# Varying a nanobody against a Phaeodactylibacter DUF4625 protein

The nanobody covers a patch of β-strands on a DUF4625 domain-containing protein from Phaeodactylibacter. This surface mixes acidic, polar and hydrophobic side chains with backbone groups available for hydrogen bonding.

Target sequence: MKKWIWALPMASLFLSSCSSRDAQLDVEAPNIKIMSPAPNSLYPTGTALPVDVVFDENLGLHTYFIWLVSLEDNMPYLVDKQHLHTLNLEVSLDFSLDGMAPGPYELLVEADDHDNNKTKATVPVRIE

Starting nanobody: QVQLQESGGGLVQPGGSLRLSCIASGRTLDIYVIGWFRQVPGKERTFVSGISWGGNGLYYVNSVKGRFTISRDRAKNTVYLQMNSLKPEDTAVYYCAAIDRVTGTEYWGQGTQVTVSS

Co-folded model of the target and the binder:
């Protein structure tokens, strides 16, 4: 799952205050801000995870993926994916946690622009 | 295939409100984001707002966030754009669009004019 963004051998730029850093890239990459969920927040299984993500600007958004990744087995669950050509975008949705095993997870947001600049952001979440 | 029919455009004063409607028909609407782009003469069409038909995703560009509200009525196969606090720069032809979330394929309505002028 992560490899579709990582098929391009480019390091990602983190701008989220709650994301762990993998790498930092040059300017012009899409800027990702995860407004919700809050870092290390707890959600019961069978409820909804509120997801609110802002994609800022300049070269234009091309494609993004939002995943919820289990940190126990690295299983990714697709939250949202869009192919939208826009300068900026805010996405708000509720993701159903039905059938999700309790444990540590990571919301992973991956985006690219029209010039193949890539970035990602993450926030840890726990399902109980 | 998806067919889209917009309505609700018109002339309004700055600070006013309009509600756009888009009736969607077609099979398997669940795979689409349905929403609006707008176009000012001489410029390219730009995304404004959308809503996932199959889920509950809401999508806005910064210039309209907090002023525009997108919603849907599944029983009527209709997407609504409530436009409040309208500004002259919101003047454009508004096109309803259905965007295939997997392929990016776009289906378009014929457009409805929104004019914000004193």

Structures and outcomes here are all computed, with nothing measured in a lab. Numbering is sequential along each chain, and residues belong to the nanobody unless marked as the target's. Each variant is compared with the template, the best design so far.

Initially, CDR2 and the neighbouring framework run along the target from Asn88 to Asp94, while CDR3 reaches target Asp80 and Leu84.

## 1. Leu58Val

Leu58 in CDR2 forms a backbone-to-backbone hydrogen bond with target Ser92. Leu58Val is expected to weaken binding greatly. No reliable complex emerges, and since valine has the same backbone groups, the contacts do not explain why.

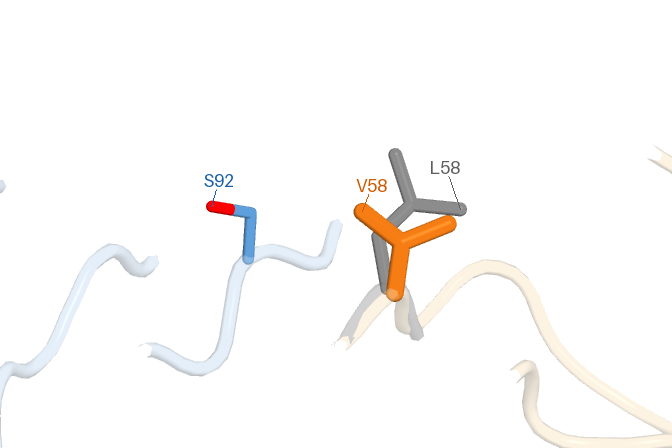
Leu58Val overlaid on the template's pose near target Ser92, with the old side chain gray, the new one orange and the target's residues blue. The close-ups each come from a single predicted structure, whose polar contacts are dashed; some don't hold up in repeat predictions, and the text doesn't count them.

## 2. Gly104Asp

Gly104 in CDR3 only grazes target His83. The predicted interaction benefits greatly from Gly104Asp, which becomes the template. Aspartate also just grazes that histidine, but Asn56 gains a hydrogen bond to target Asp94. Replacing a flexible glycine may steady the loop.

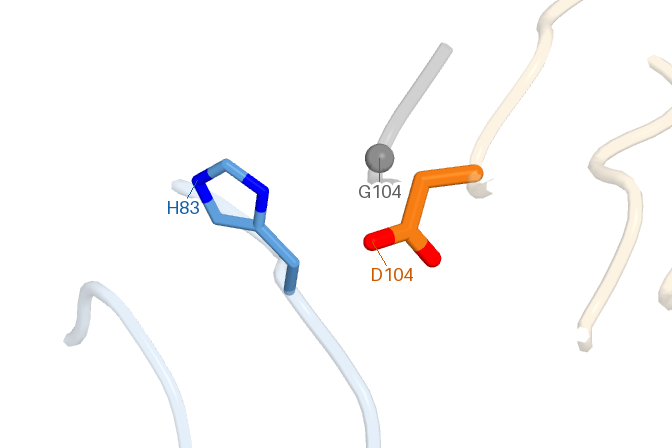
Gly104Asp beside target His83.

## 3. Asn56Gln/Leu58Gly

Asn56 in CDR2 packs against target Asp94 and hydrogen-bonds to it, backbone included, while Leu58 pairs with target Ser92. This variant is predicted to be a much weaker binder and has no dependable pose. A longer amide or a looser backbone could each disturb the pairing.

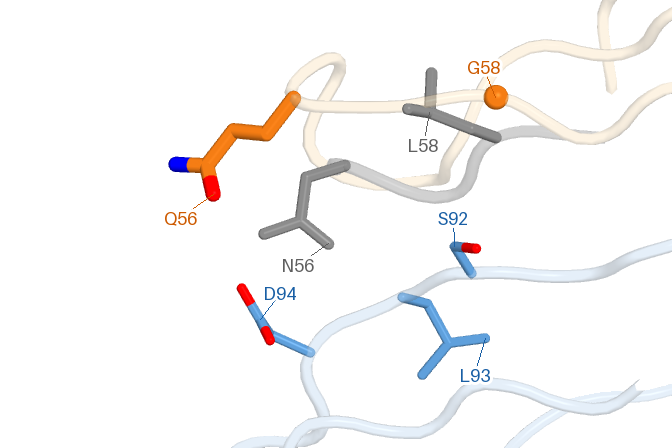
Asn56Gln/Leu58Gly overlaid on the template's pose near target Ser92, Leu93 and Asp94.

## 4. Gly57Arg

Gly57 in CDR2 brushes target Ser92 and Leu93. Versus the template, Gly57Arg is probably the far weaker binder. Its placement is uncertain, perhaps because a large side chain cannot fit where the backbones approach.

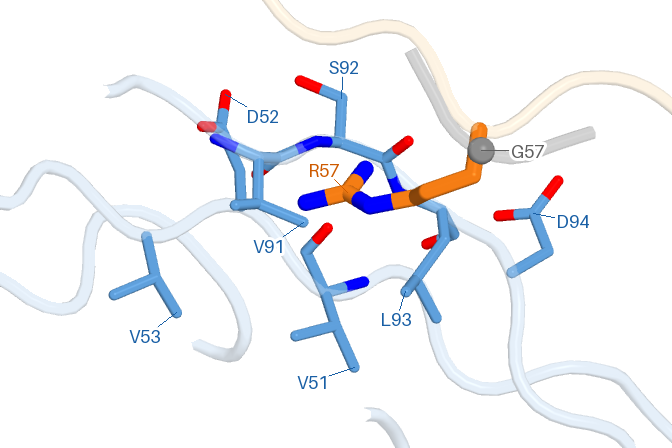
Gly57Arg overlaid on the template's pose near target Val91, Ser92, Leu93 and Asp94.

## 5. Arg101Trp

Arg101 in CDR3, initially salt-bridged to target Asp80, only skims target Lys81 and Gln82 in this template. With Arg101Trp, the modelled association deteriorates sharply. No credible pose remains; a rigid, neutral ring may suit this polar patch less than a flexible cation.

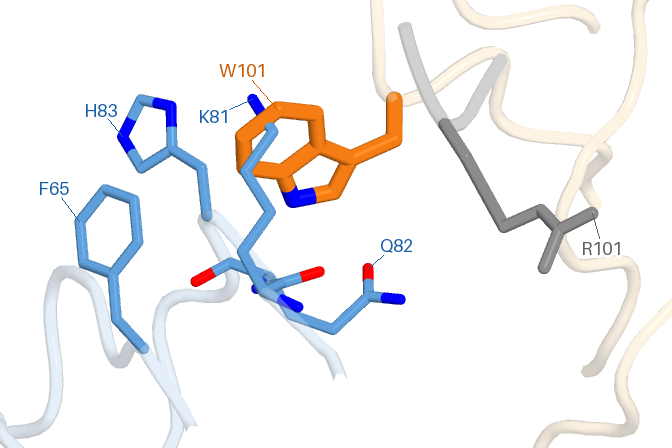
Arg101Trp overlaid on the template's pose near target Lys81, Gln82 and His83.

## 6. Leu58Thr/Glu106Tyr

Leu58 pairs with target Ser92, whereas Glu106 in CDR3 has no persistent target contact. The variant is computed to be a stronger binder and becomes the template.

Thr58 keeps the pairing, and Tyr106 hydrogen-bonds to the backbone of target His83. Asp104 now packs on that histidine, and Arg101 gains a backbone hydrogen bond with target Lys81. Neither mutation can take sole credit, but threonine branches like valine, so branching alone is unlikely to explain variant 1.

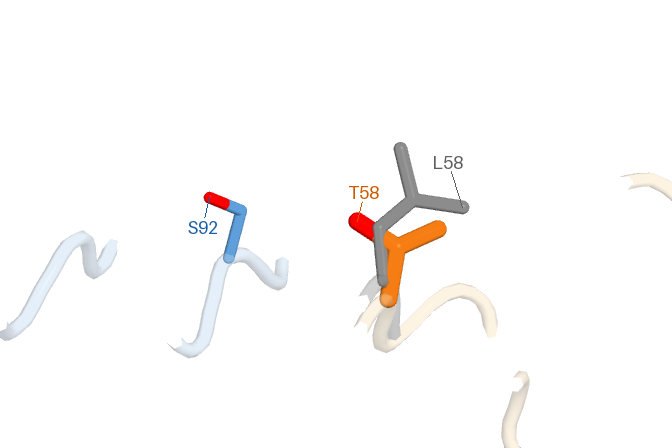
Leu58Thr beside target Ser92.

## 7. Thr105Glu

Thr105 in CDR3 makes no lasting contact with the target. Thr105Glu is expected to weaken binding substantially.

Glutamate makes none either, yet Arg101 loses its bonds to target Asp80 and Lys81, and Asn56 loses a hydrogen bond to target Asp94. Tyr32 gains contacts with target Asp80 and Gln82, apparently without compensating. The effect seems indirect and may depend on the surrounding residues.

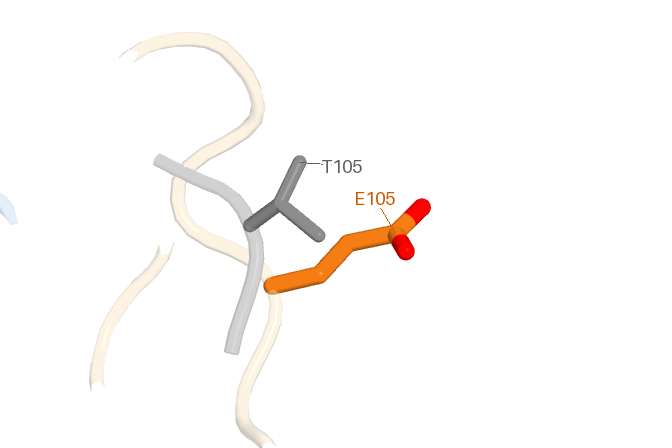
Thr105Glu, with no target residue close enough to draw.

## 8. Thr58Gln/Arg101His

Thr58 pairs with target Ser92; Arg101 salt-bridges target Asp80, has a backbone hydrogen bond with target Lys81 and packs on target Gln82. The predicted interaction suffers with these mutations.

Both backbone bonds survive, but the salt bridge and packing disappear, as does an Asn56 hydrogen bond to target Asp94. Histidine, shorter and mostly neutral, plausibly substitutes poorly for arginine, though Gln58 may contribute.

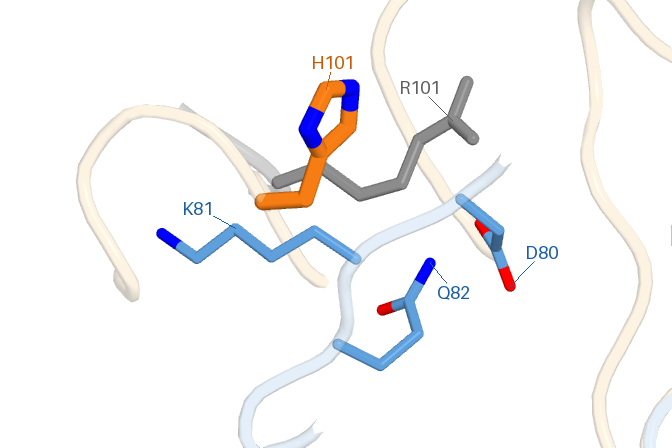
Arg101His beside target Asp80, Lys81 and Gln82.

## 9. Val33Tyr/Asp104His

Val33 in CDR1 lightly touches target Gln82, and Asp104 packs on target His83. This variant is predicted to be a far weaker binder. With no trustworthy pose, crowding by either new ring is only a possibility.

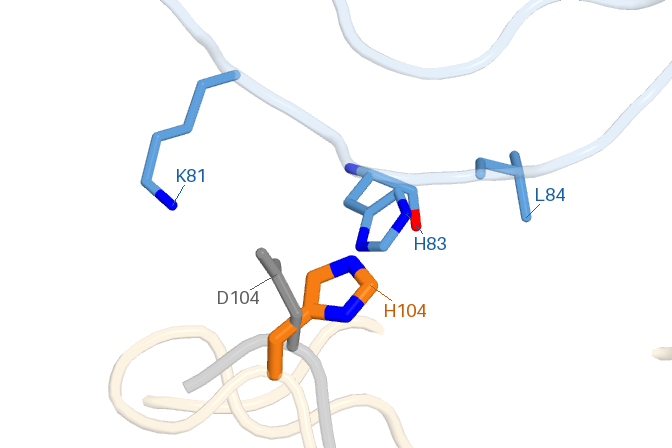
Asp104His overlaid on the template's pose near target Lys81, His83 and Leu84.

## 10. Val33Ser/Asn56Leu

Val33 lies at the edge of target Gln82, while Asn56 hydrogen-bonds to target Asp94. Against the template, this variant is probably much the weaker binder. The complex is poorly defined. Leucine's side chain cannot hydrogen-bond and serine offers less packing surface, so either could matter.

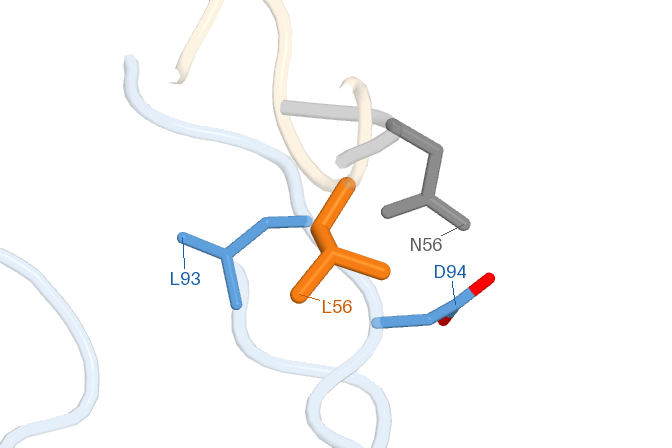
Asn56Leu beside target Leu93 and Asp94.

## 11. Arg101Glu/Asp104Tyr

Arg101 salt-bridges target Asp80, and Asp104 rests against target His83. With Arg101Glu/Asp104Tyr, the modelled association deteriorates severely, leaving no convincing pose. Placing an acid near the target's aspartate may cause repulsion, although tyrosine's bulk could also interfere.

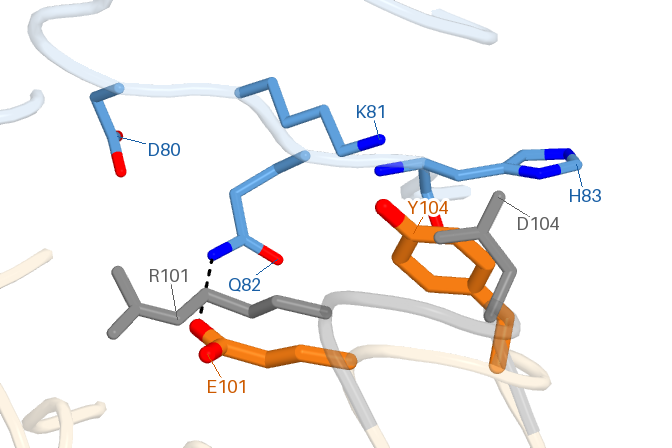
Arg101Glu/Asp104Tyr beside target Asp80, Lys81, Gln82 and His83.

## 12. Val33Ile/Ser52Arg/Thr105Glu

Val33 grazes target Gln82; neither Ser52 in CDR2 nor Thr105 contacts the target consistently. The variant is computed to bind more strongly and becomes the template.

Arg52 hydrogen-bonds to the backbone of target Val79 and salt-bridges target Asp80, which Arg101 releases. Ile33 packs on target Gln82 as Tyr59 stops doing so, and Asn56 now pairs backbone to backbone with target Asp94. Glu105 still makes no steady contact. It may be tolerable here because Arg52 supplies the salt bridge lost in variant 7.

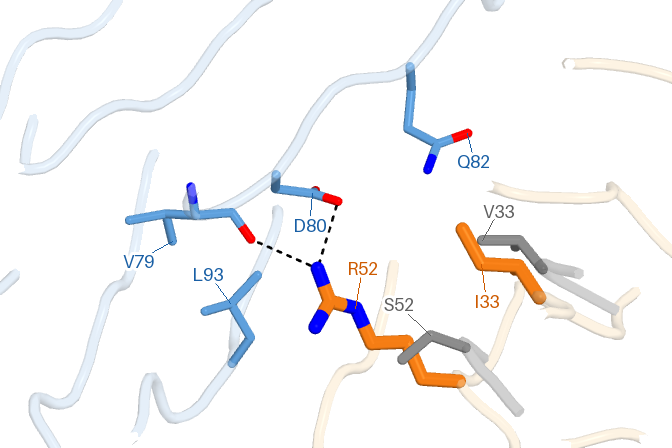
Ser52Arg and Val33Ile beside target Val79, Asp80, Gln82 and Leu93.

## 13. Tyr59Phe

Tyr59 in CDR2 hydrogen-bonds to target Asp80 and packs against target Asp80, Leu89 and Val91. Tyr59Phe is expected to weaken binding greatly.

The ring keeps its hydrophobic contacts but loses target Asp80, and Arg52 loses its bond to target Val79. Only a hydroxyl has been removed, which suggests that it organizes this polar cluster.

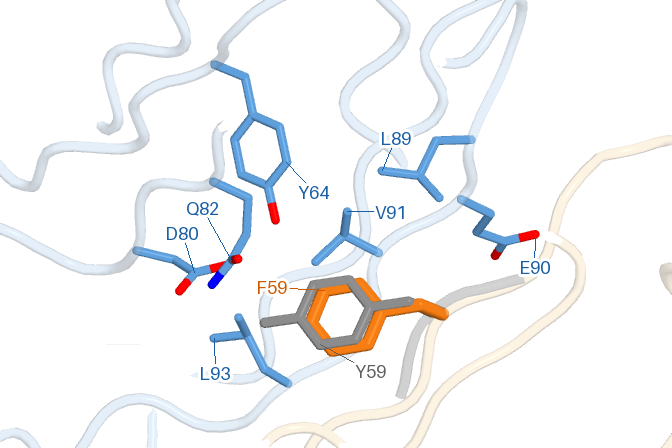
Tyr59Phe beside target residues including Asp80, Gln82, Leu89 and Val91.

## 14. Arg52Ile

Arg52 engages target Asp80 and the backbone of target Val79. The predicted interaction suffers with Arg52Ile. Isoleucine packs on target Leu93 instead, and Arg101 regains its salt bridge. These apparently fall short of Arg52's combined charge pairing and hydrogen bonding.

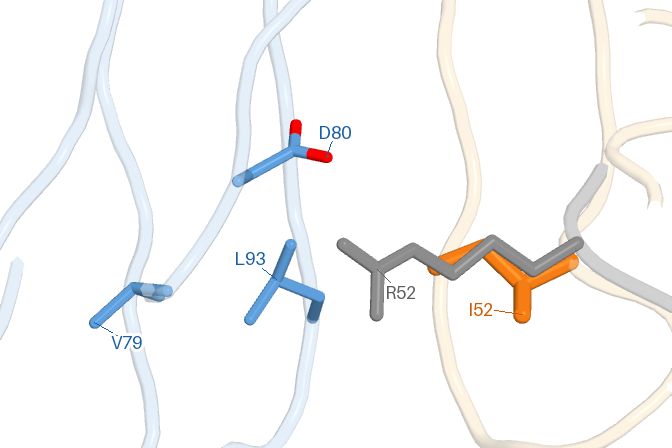
Arg52Ile beside target Val79, Asp80 and Leu93.

## 15. Gly57Met/Thr58Arg/Tyr106Asn

Gly57 skims target Ser92 and Leu93, Thr58 pairs with that serine, and Tyr106 bonds to the backbone of target His83. This variant is predicted to be a much weaker binder, with no reliable placement. Crowding at position 57 would fit variant 4, but the mutations cannot be separated.

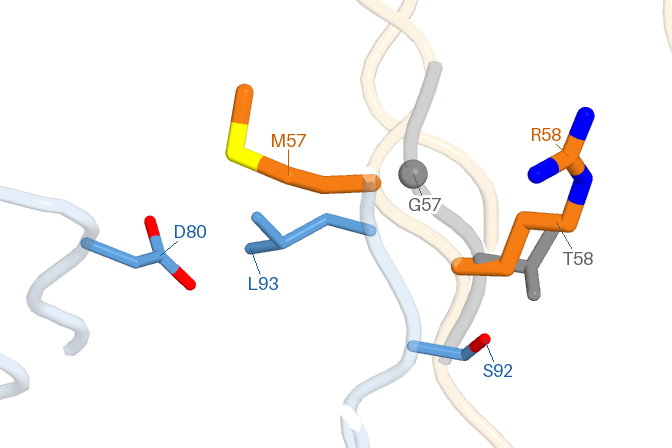
Thr58Arg and Gly57Met beside target Asp80, Ser92 and Leu93.

## 16. Tyr106Glu

Tyr106 hydrogen-bonds to the backbone of target His83. Tyr106Glu is probably about as good a binder as the template, which is kept. The restored glutamate has no steady contact, suggesting that the bond adds little here.

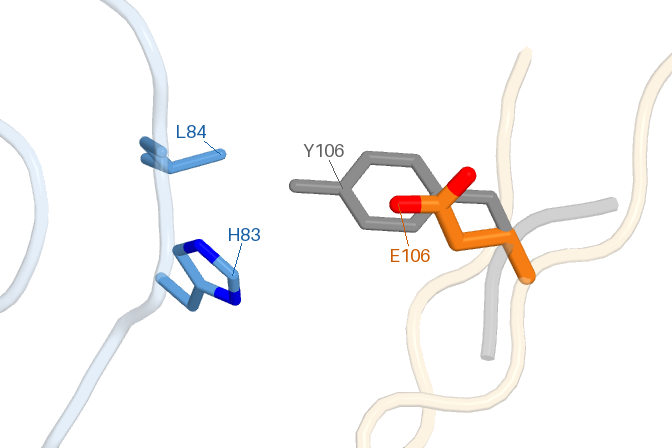
Tyr106Glu beside target His83 and Leu84.

## 17. Tyr106His

Here a smaller ring replaces Tyr106 and its hydroxyl next to the backbone of target His83. With Tyr106His, the modelled association seems to hold, and the template stays. Histidine makes no lasting contact, again implying a permissive position.

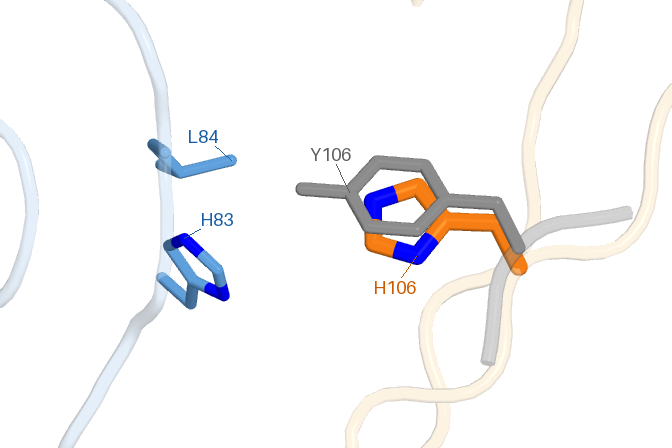
Tyr106His beside target His83 and Leu84.

## What this target wants from a binder

The best design is variant 12, predicted to bind far better than the start, with a confidently modelled interface. It carries Val33Ile/Ser52Arg/Leu58Thr/Gly104Asp/Thr105Glu/Glu106Tyr.

Final nanobody: QVQLQESGGGLVQPGGSLRLSCIASGRTLDIYIIGWFRQVPGKERTFVSGIRWGGNGTYYVNSVKGRFTISRDRAKNTVYLQMNSLKPEDTAVYYCAAIDRVTDEYYWGQGTQVTVSS

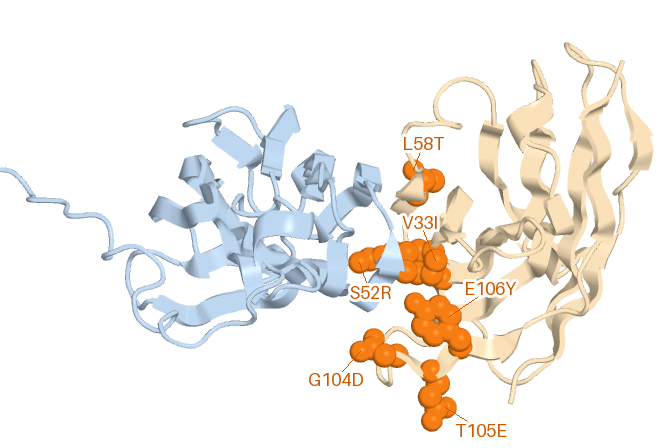
The final complex, with the target pale blue, the nanobody pale orange and side chains that differ from the start as orange spheres.

The predictions favor backbone pairing along the target's strand: Asn56 with target Asp94, Thr58 with target Ser92 and Tyr60 with target Glu90, alongside a glycine at 57. In the framework, Phe47 packs on target Leu84 and Leu89, Asn62 meets target Asn88, and Lys65 salt-bridges target Glu90, though no variant tests these.

Around target Asp80, they favor a long cation at 52 and a tyrosine at 59, whose ring also covers target Leu89 and Val91. Aspartate is preferred over glycine at 104, where it ends up salt-bridged to target Lys81. Isoleucine fits against target Gln82 at 33, although its contribution is not isolated, and 106 accepts tyrosine, glutamate or histidine.

The predictions argue against bulk at 57, valine at 58, losing the Tyr59 hydroxyl, and Glu105 without its accompanying mutations. Asn56 and Arg101 are also best kept, since every variant replacing either fares worse, albeit mostly with other mutations present.